A lone phenylalanine lies among leucines, glutamines and acidic side chains on the helical surface of this target, a hemerythrin domain-containing protein from Pseudomonadota. A 70-residue minibinder is modelled against that surface.

Target sequence: MSQISQYMTQDHRACDERFASAEEAVSTQDWESAAVQFEGFQQAMERHLGMEEETLFPEFEQATGNTMGPTQMMRMEHEQMRDLIRQLAAALHAQDVDTYLGVSETLLIMMQQHNVKEEQILYPMTDQALGGTDVLDRMQQR

Starting binder sequence: QSLEALIKVLVPIVDFSEEVVELLERLADVDSPEEAEEIIRRLEKLMQNSDPPQAVVLRILLRRYRRRNR

Backbone model:
């Protein structure tokens, strides 16, 4: 069990929890809670994606020489998820429950597919390539 | 989108136990409110013992079921 995989997988679970809390608040039309929970979800997701894009992926690419592999795919999926999160923010601001829940369904599927690829394929590769480096410490300081 | 479709997409992605998969598939097809409640009760008990990703996704699925079928 490597420290990078363990930390990043645990961070996925924290993002999942915040996603679910925001959706629950919207589904019950508790708009004050929904605003708070969604902001928490948005911040957790941006911290997670930032750790990957600014530190983990560049270090992996440098260590392996592989810039056309899995990290390029993950960056593309990050942008797709950001677009969905922007759509969630707009639906929340409009207090549009049905639009929020529809977009949230799409994002749920994308997040689970994305997370599985990272957890089963990419993170183990980063453990191998970057174990013993300071990469985990640097991600945690963000 | 229908709950059945969401379940079919998520089952191969989220590593649910065979029992959870069977119960979710039964829930998608059930006509009886009494049978649905029994299935939901079983899923909620299993959710309490599941790892975090399974529990979170299951919680979302059950909330969507209850919203649709009130």
């Amino acid at each position: 069990m490597s420290q990078i995989s363990q930390y990043m997988t645990q961070d996925h679970r924290a993002c999942d929890e915040r996603f679910a809390s925001a959706e629950e608040a919207v589904s019950t039309q508790d708009w004050e809670s929904a605003a708070v929970q969604f902001e928490g979800f948005q911040q957790a997701m941006e911290r997670h994606l930032g750790m990957e894009e600014e530190t983990l992926f560049p270090e992996f690419e440098q260590a392996t020489g592989n810039t056309m592999g899995p990290t390029q795919m993950m960056r593309m999926e990050h942008e797709q998820m950001r677009d969905l999160i922007r759509q969630l923010a707009a639906a929340l601001h409009a207090q549009d429950v049905d639009t929020y829940l529809g977009v949230s369904e799409t994002l749920l599927i994308m997040m689970q597919q994305h997370n599985v690829k990272e957890e089963q394929i990419l993170y183990p590769m980063t453990d191998q390539a970057l174990g013993g480096t300071d990469v985990l410490d640097r991600m945690q300081q963000r | 989108q229908s709950l059945e479709a969401l379940i079919k997409v998520l089952v191969p992605i989220v590593d649910f136990s065979e029992e959870v998969v069977e119960l979710l598939e039964r829930l998608a097809d059930v006509d009886s409110p009494e049978e649905a409640e029994e299935i939901i009760r079983r899923l909620e008990k299993l959710m309490q013992n599941s790892d975090p990703p399974q529990a979170v996704v299951l919680r979302i699925l059950l909330r969507r079921y209850r919203r649709r079928n009130r």

All structures and binding effects here are computed, not measured.

At the start, the binder's fourth helix sets Ile60 against target Phe19, Ala20 and Leu108, while nearby binder arginines pair with the surrounding acids. Its first helix covers target Glu105, Ile109, Gln112 and Gln113. Every mutation is in the binder, and each round is made from, and compared with, the best design so far.

## Round 1

Problem: Say plainly whether Ile13Thr, in the first helix, helps or harms binding.

Solution: It harms predicted binding and is dropped. Threonine still meets target Gln112 and Gln113, while binder Arg64 gains a hydrogen bond to target Ser104 and binder Arg67 loses one to the backbone of target Ser27. The smaller side chain may fit less snugly, but the contacts give no clear cause.

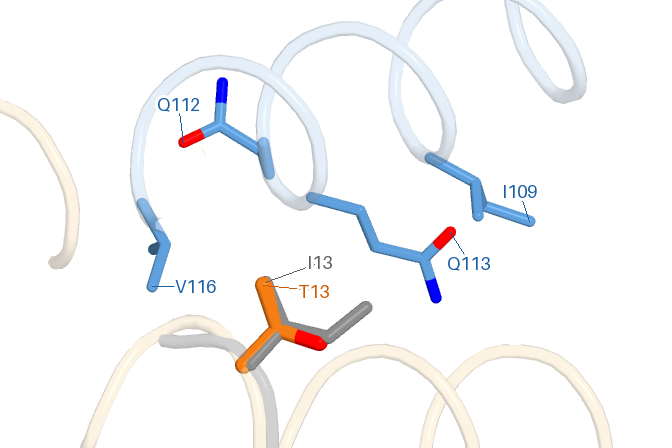
Ile13Thr beside target Ile109, Gln112 and Gln113, with the old side chain gray, the new one orange and target residues blue. The close-ups each come from a single predicted structure, whose polar contacts are dashed; the text follows the consensus of the predictions, so the two can differ.

## Round 2

Problem: Is binding better after Pro52Ser, Arg59Leu and Arg64Glu, all in the fourth helix?

Solution: No, it is predicted to be far worse, and the set is discarded. The binder can no longer be placed reliably. Its Pro52 had touched target Arg13, and its Arg59 and Arg64 had formed salt bridges with target Glu17 and Glu23. Removing both bridges and facing an acidic patch with another acid is a plausible cause, though no mutation is isolated.

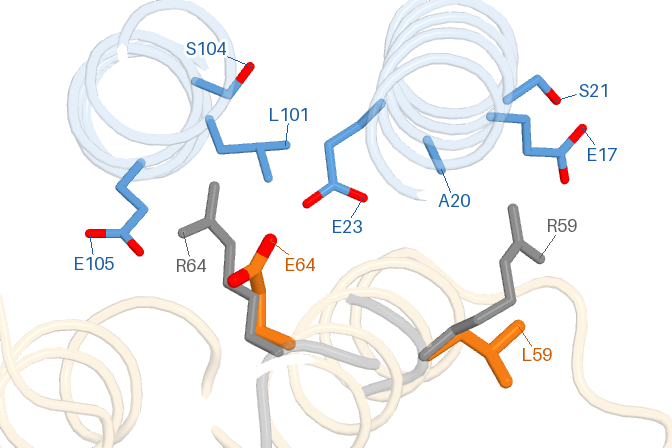
Arg64Glu and Arg59Leu with target Glu17, Glu23, Leu101 and Glu105.

## Round 3

Problem: Evaluate how Gln1Met, in the N-terminal loop, compares with the best design so far.

Solution: It is predicted to bind better and is carried forward. Glutamine only grazed target Glu105, whereas methionine lies against it and adds a hydrogen bond through its own backbone. Binder Arg64 leaves that glutamate, and binder Arg67 loses its hydrogen bond to target Ser27. The terminus may settle more comfortably, although a backbone bond does not require methionine.

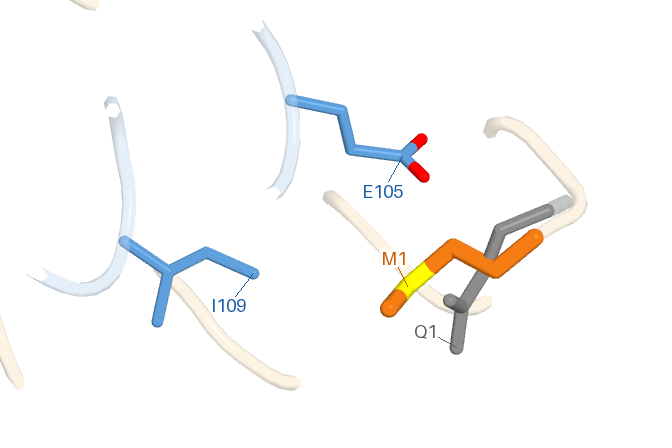
Gln1Met with target Glu105 and Ile109.

## Round 4

Problem: Assess whether Pro52Glu, early in the fourth helix, damages binding.

Solution: It doesn't; predicted binding improves, and the mutation stays. Proline rested against target Arg13, yet glutamate finds no lasting partner. Binder Leu10 gains contact with target Gln112, while binder Pro53, Val57 and Arg64 lose some packing. These contacts do not explain the gain; removing a rigid proline may let the helix sit differently.

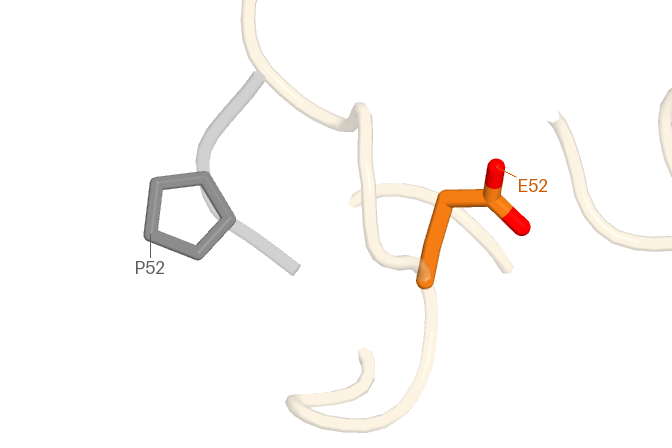
Pro52Glu, with the old binder laid onto the new pose and no target residue close enough to draw.

## Round 5

Problem: Does Ile13Glu cost us anything in binding?

Solution: No, predicted binding holds, but without a gain isoleucine stays. Glutamate keeps contact with target Gln113 and loses Gln112, while binder Arg64 returns to target Glu105. A hydrophobic side chain is apparently not essential here.

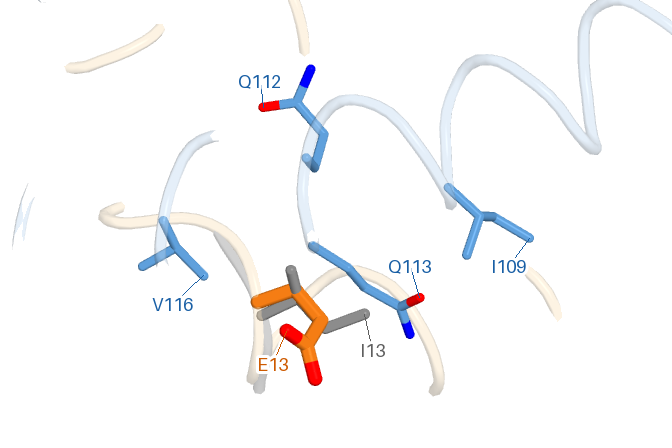
Ile13Glu with target Gln112, Gln113 and Val116.

## Round 6

Problem: Would Leu6Ala, Ile13Ala and Val57Leu together be a step backward?

Solution: Yes, modelled binding worsens sharply, and none is kept. No dependable bound arrangement emerges. Binder Leu6 had covered target Glu105 and Ile109, and binder Ile13 target Gln112 and Gln113. Alanines probably strip packing from the first helix, and leucine may crowd the spot where binder Val57 brushed target Gln112, but the effects cannot be separated.

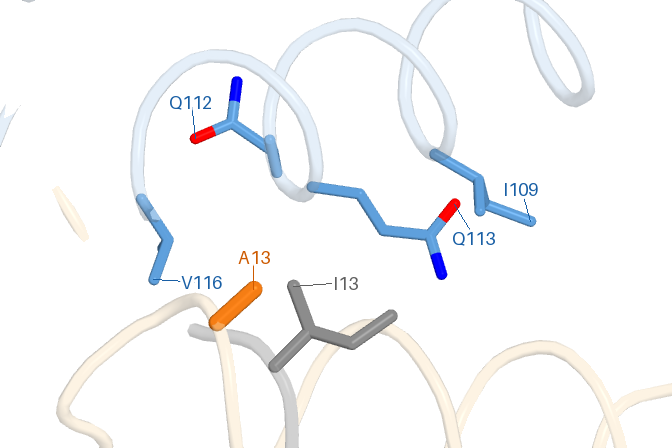
Ile13Ala with target Ile109, Gln112 and Gln113.

## Round 7

Problem: Say plainly whether Val57Ala, in the fourth helix, helps or harms binding.

Solution: It harms predicted binding greatly, so valine remains. Valine only skimmed target Gln112, and alanine has no stable contact. Binder Leu10 loses target Gln112 and binder Val56 loses target Glu17, which now has the like-charged binder Asp51 nearby. Although binder Pro53 and Ile60 pick up contacts, the scattered changes suggest that valine's bulk helps seat the helices.

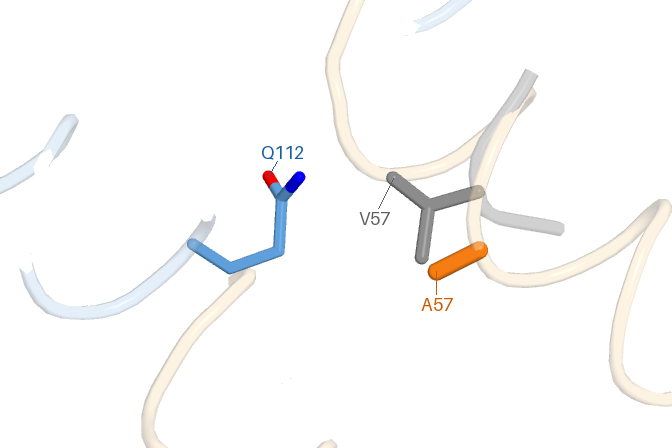
Val57Ala with target Gln112.

## Round 8

Problem: Is binding better after Leu6Tyr, Ile60Ala and Arg63Tyr, or not?

Solution: It is computed to be much worse, and all three are rejected. The binder has no convincing placement. Alanine cannot fill the space that binder Ile60 occupied against target Phe19, Ala20 and Leu108. The tyrosines may also be too bulky where binder Leu6 met target Glu105 and Ile109, and where binder Arg63 paired with target Glu24. Any of these could contribute.

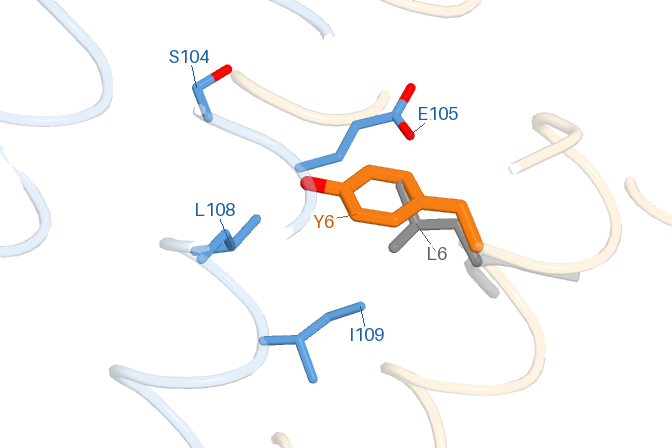
Leu6Tyr with target Glu105, Leu108 and Ile109.

## Round 9

Problem: Evaluate how Pro53Arg, Val56Ile and Arg63Ile, along the fourth helix, affect this binder.

Solution: The variant is expected to outperform the best design so far and replaces it. Unlike the proline, binder Arg53 reaches target Arg13 and Gln112, despite the like charge of the former. Binder Ile56 keeps valine's contacts with target Asp16 and Glu17. Binder Ile63 gives up the salt bridge to target Glu24 but lies against both Glu23 and Glu24.

Elsewhere, binder Glu52, Val57 and Arg64 gain packing, while binder Leu10 and Val14 leave target Gln112. A closer fit along the fourth helix may explain the gain, but no single mutation can claim it.

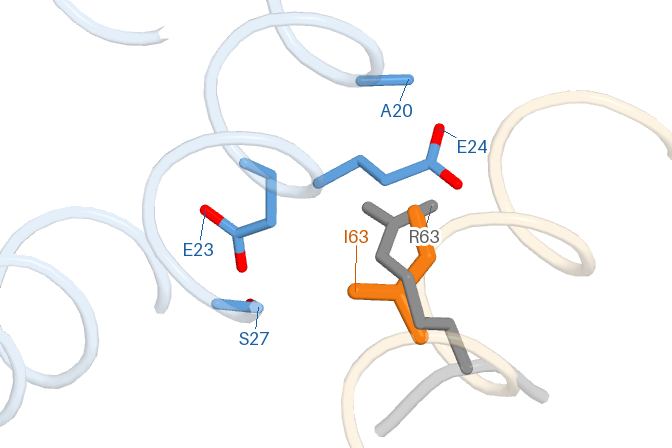
Arg63Ile with target Ala20, Glu23, Glu24 and Ser27.

## Round 10

Problem: Assess whether Arg68Tyr, late in the fourth helix, damages binding.

Solution: It doesn't; predicted binding is stable, and arginine is retained. Neither side chain engages the target consistently, which probably explains the tolerance. Binder Arg64 gains a salt bridge to target Glu105 without evident benefit.

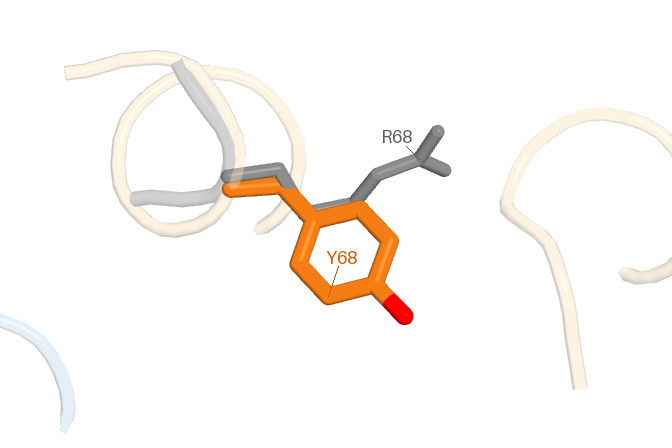
Arg68Tyr, with no target residue near enough to draw.

## Round 11

Problem: Does Val9Ile, in the first helix, cost any binding?

Solution: No cost is predicted, and no gain, so valine stays. Both branched side chains rest on target Ile109, and the extra carbon seems unnecessary. Binder Arg64 and Arg68 form salt bridges to target Glu105, again without improvement.

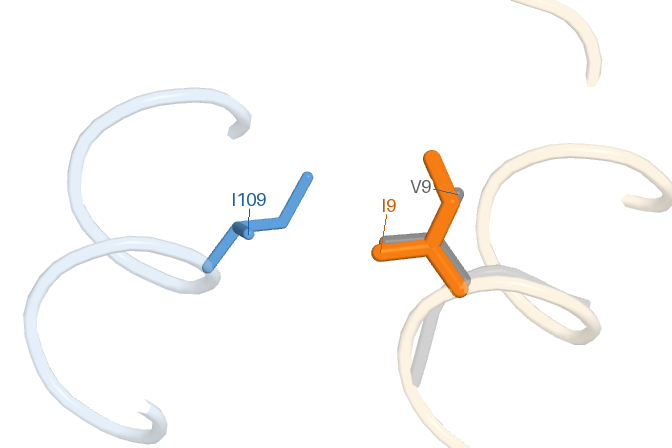
Val9Ile with target Ile109.

## Round 12

Problem: Would Val57Ile be a step backward for this binder?

Solution: The prediction is more like standing still, and valine is kept. Isoleucine touches target Gln112 as valine now does, and binder Arg64 pairs with target Glu105. Taken with the alanine result, this suggests that the position needs a minimum bulk, which valine already supplies.

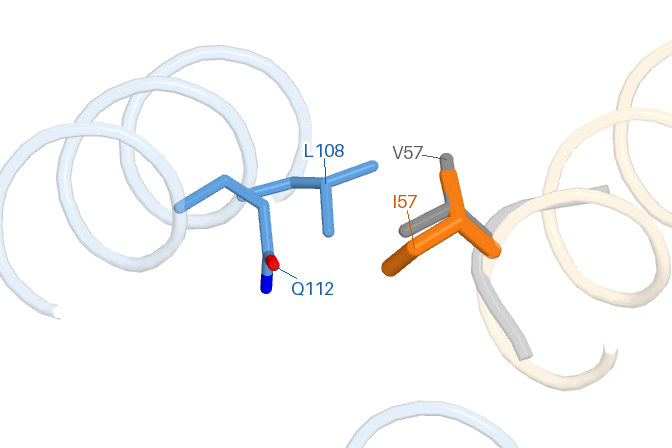
Val57Ile with target Leu108 and Gln112.

## Round 13

Problem: Say plainly whether Met1Ser helps or harms binding.

Solution: Neither, really, as modelled, so methionine remains. Serine loses both the packing and the backbone hydrogen bond to target Glu105, which binder Arg64 now bridges instead. That exchange may compensate, or the earlier gain may owe more to removing glutamine than to adding methionine.

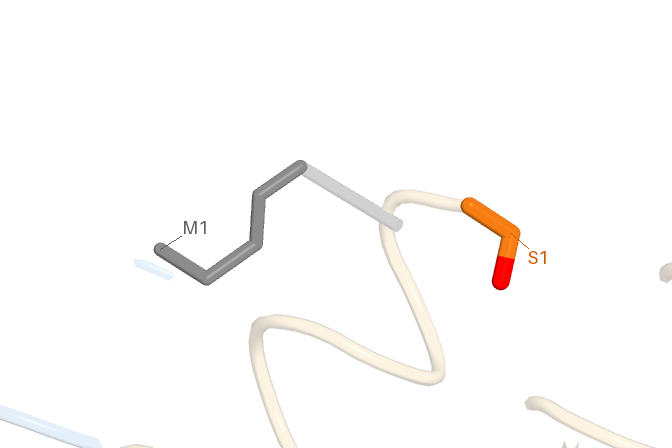
Met1Ser, with the old binder laid onto the new pose and no target residue within drawing range.

## Round 14

Problem: Is binding better after Leu6Ala, Arg59Lys and Arg67Lys?

Solution: No, predicted binding is worse, and the set is dropped. Binder Ala6 loses target Ile109 and scarcely reaches Glu105. Binder Lys59 keeps the salt bridge to target Glu17 but not the one to Glu24. Binder Lys67 touches target Ser27 and Leu101, but lacks arginine's bridge to Asp98, contact with Val97 and hydrogen bond to the Ser27 backbone.

Arginine's broad charged group can span partners that lysine cannot, though the lost leucine could matter as much. A new bridge from binder Arg64 to target Glu105 does not make up the difference.

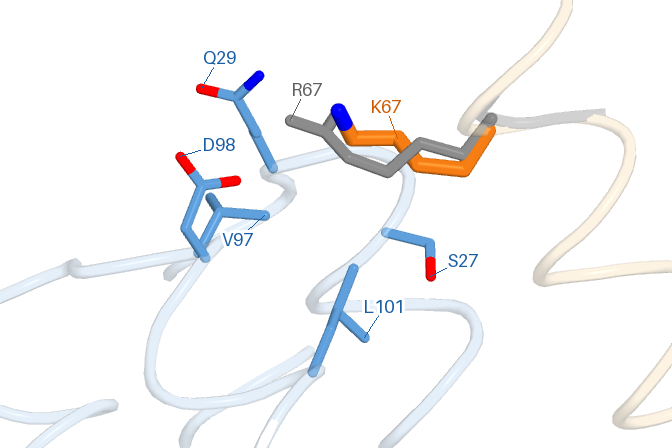
Arg67Lys with target Ser27, Val97, Asp98 and Leu101.

## Round 15

Problem: Evaluate how Arg53Gln compares with the best design so far.

Solution: It probably matches it in predicted binding and is not adopted. Glutamine stays against target Arg13 without the charge repulsion, and hydrogen bonds to target Gln112 where arginine lay against it. A positive charge therefore seems unnecessary here.

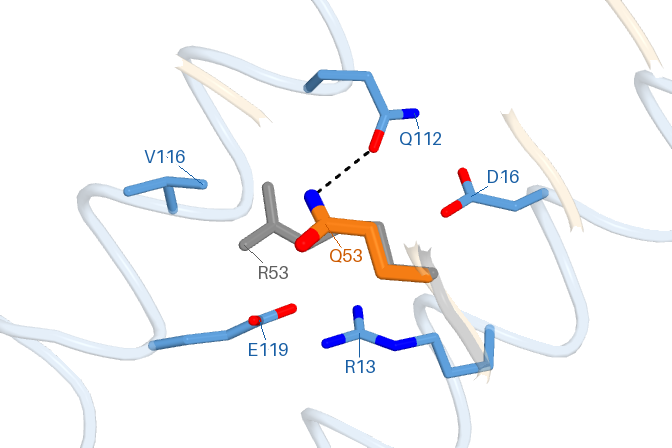
Arg53Gln with target Arg13, Asp16 and Gln112.

## Round 16

Problem: Assess whether Glu52Gln damages binding to the target.

Solution: It doesn't; computed binding is steady, and glutamate stays. Both side chains lean on target Arg13, and glutamine adds a hydrogen bond to target Gln10. Since the neutral amide does as well, the gain from replacing proline probably did not depend on negative charge.

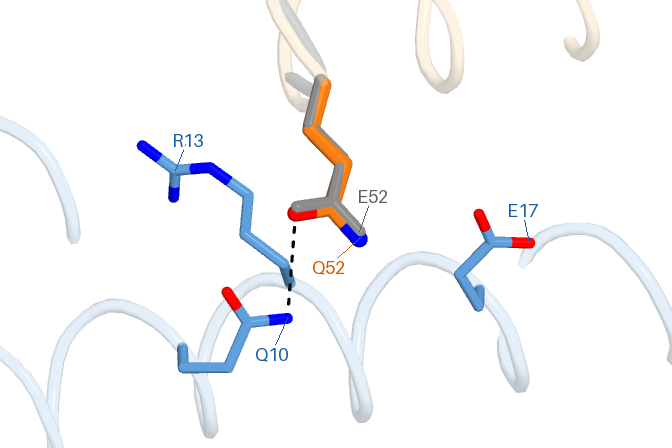
Glu52Gln with target Gln10, Arg13 and Glu17.

## Round 17

Problem: Does Ile13Gln cost us anything in binding?

Solution: Yes, predicted binding weakens, and isoleucine is kept. Glutamine holds target Gln113 but loses Gln112, to which binder Arg53 now hydrogen bonds. Glutamate lost the same contact without penalty in an earlier design, so that loss alone cannot explain the result.

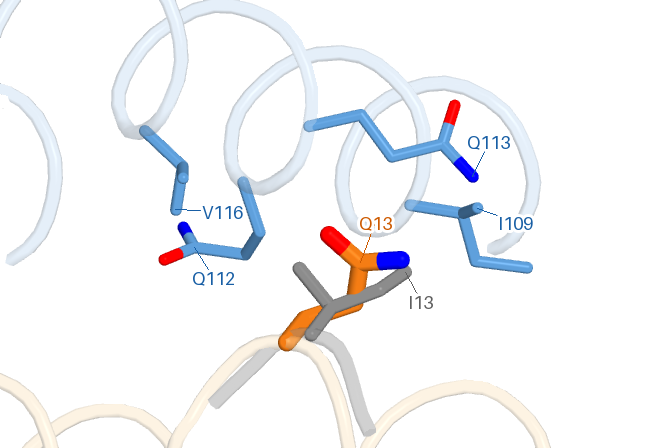
Ile13Gln with target Ile109, Gln112 and Gln113.

## What the target wants

The best design overall carries Gln1Met, Pro52Glu, Pro53Arg, Val56Ile and Arg63Ile. Its interface is modelled with confidence, and it is predicted to bind far better than the start.

Final binder sequence: MSLEALIKVLVPIVDFSEEVVELLERLADVDSPEEAEEIIRRLEKLMQNSDERQAIVLRILLIRYRRRNR

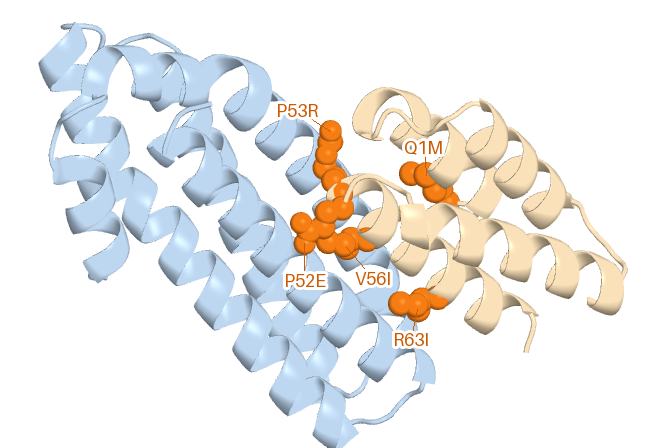
The whole final complex, with the target pale blue, the binder pale orange and side chains that differ from the start as orange spheres.

The predictions favor aliphatic packing flanked by arginines. Binder Ile60 covers target Phe19, Ala20 and Leu108, while binder Leu6, Val9 and Leu10 gather around target Ile109. Binder Arg59 pairs with target Glu17 and Glu24, Arg64 with target Glu23, and Arg67 with target Asp98. Support for binder Leu6, Ile60 and these arginines comes from contacts and combined mutations only.

On the binder, the predictions also favor valine or isoleucine at 57, isoleucine or glutamate at 13, methionine or serine at 1, and glutamate or glutamine at 52. Isoleucines at 56 and 63 do well together with a long polar side chain at 53. They disfavor alanine at 57, threonine or glutamine at 13, and combinations that shrink the hydrophobic contacts or replace the arginines at 59, 64 and 67.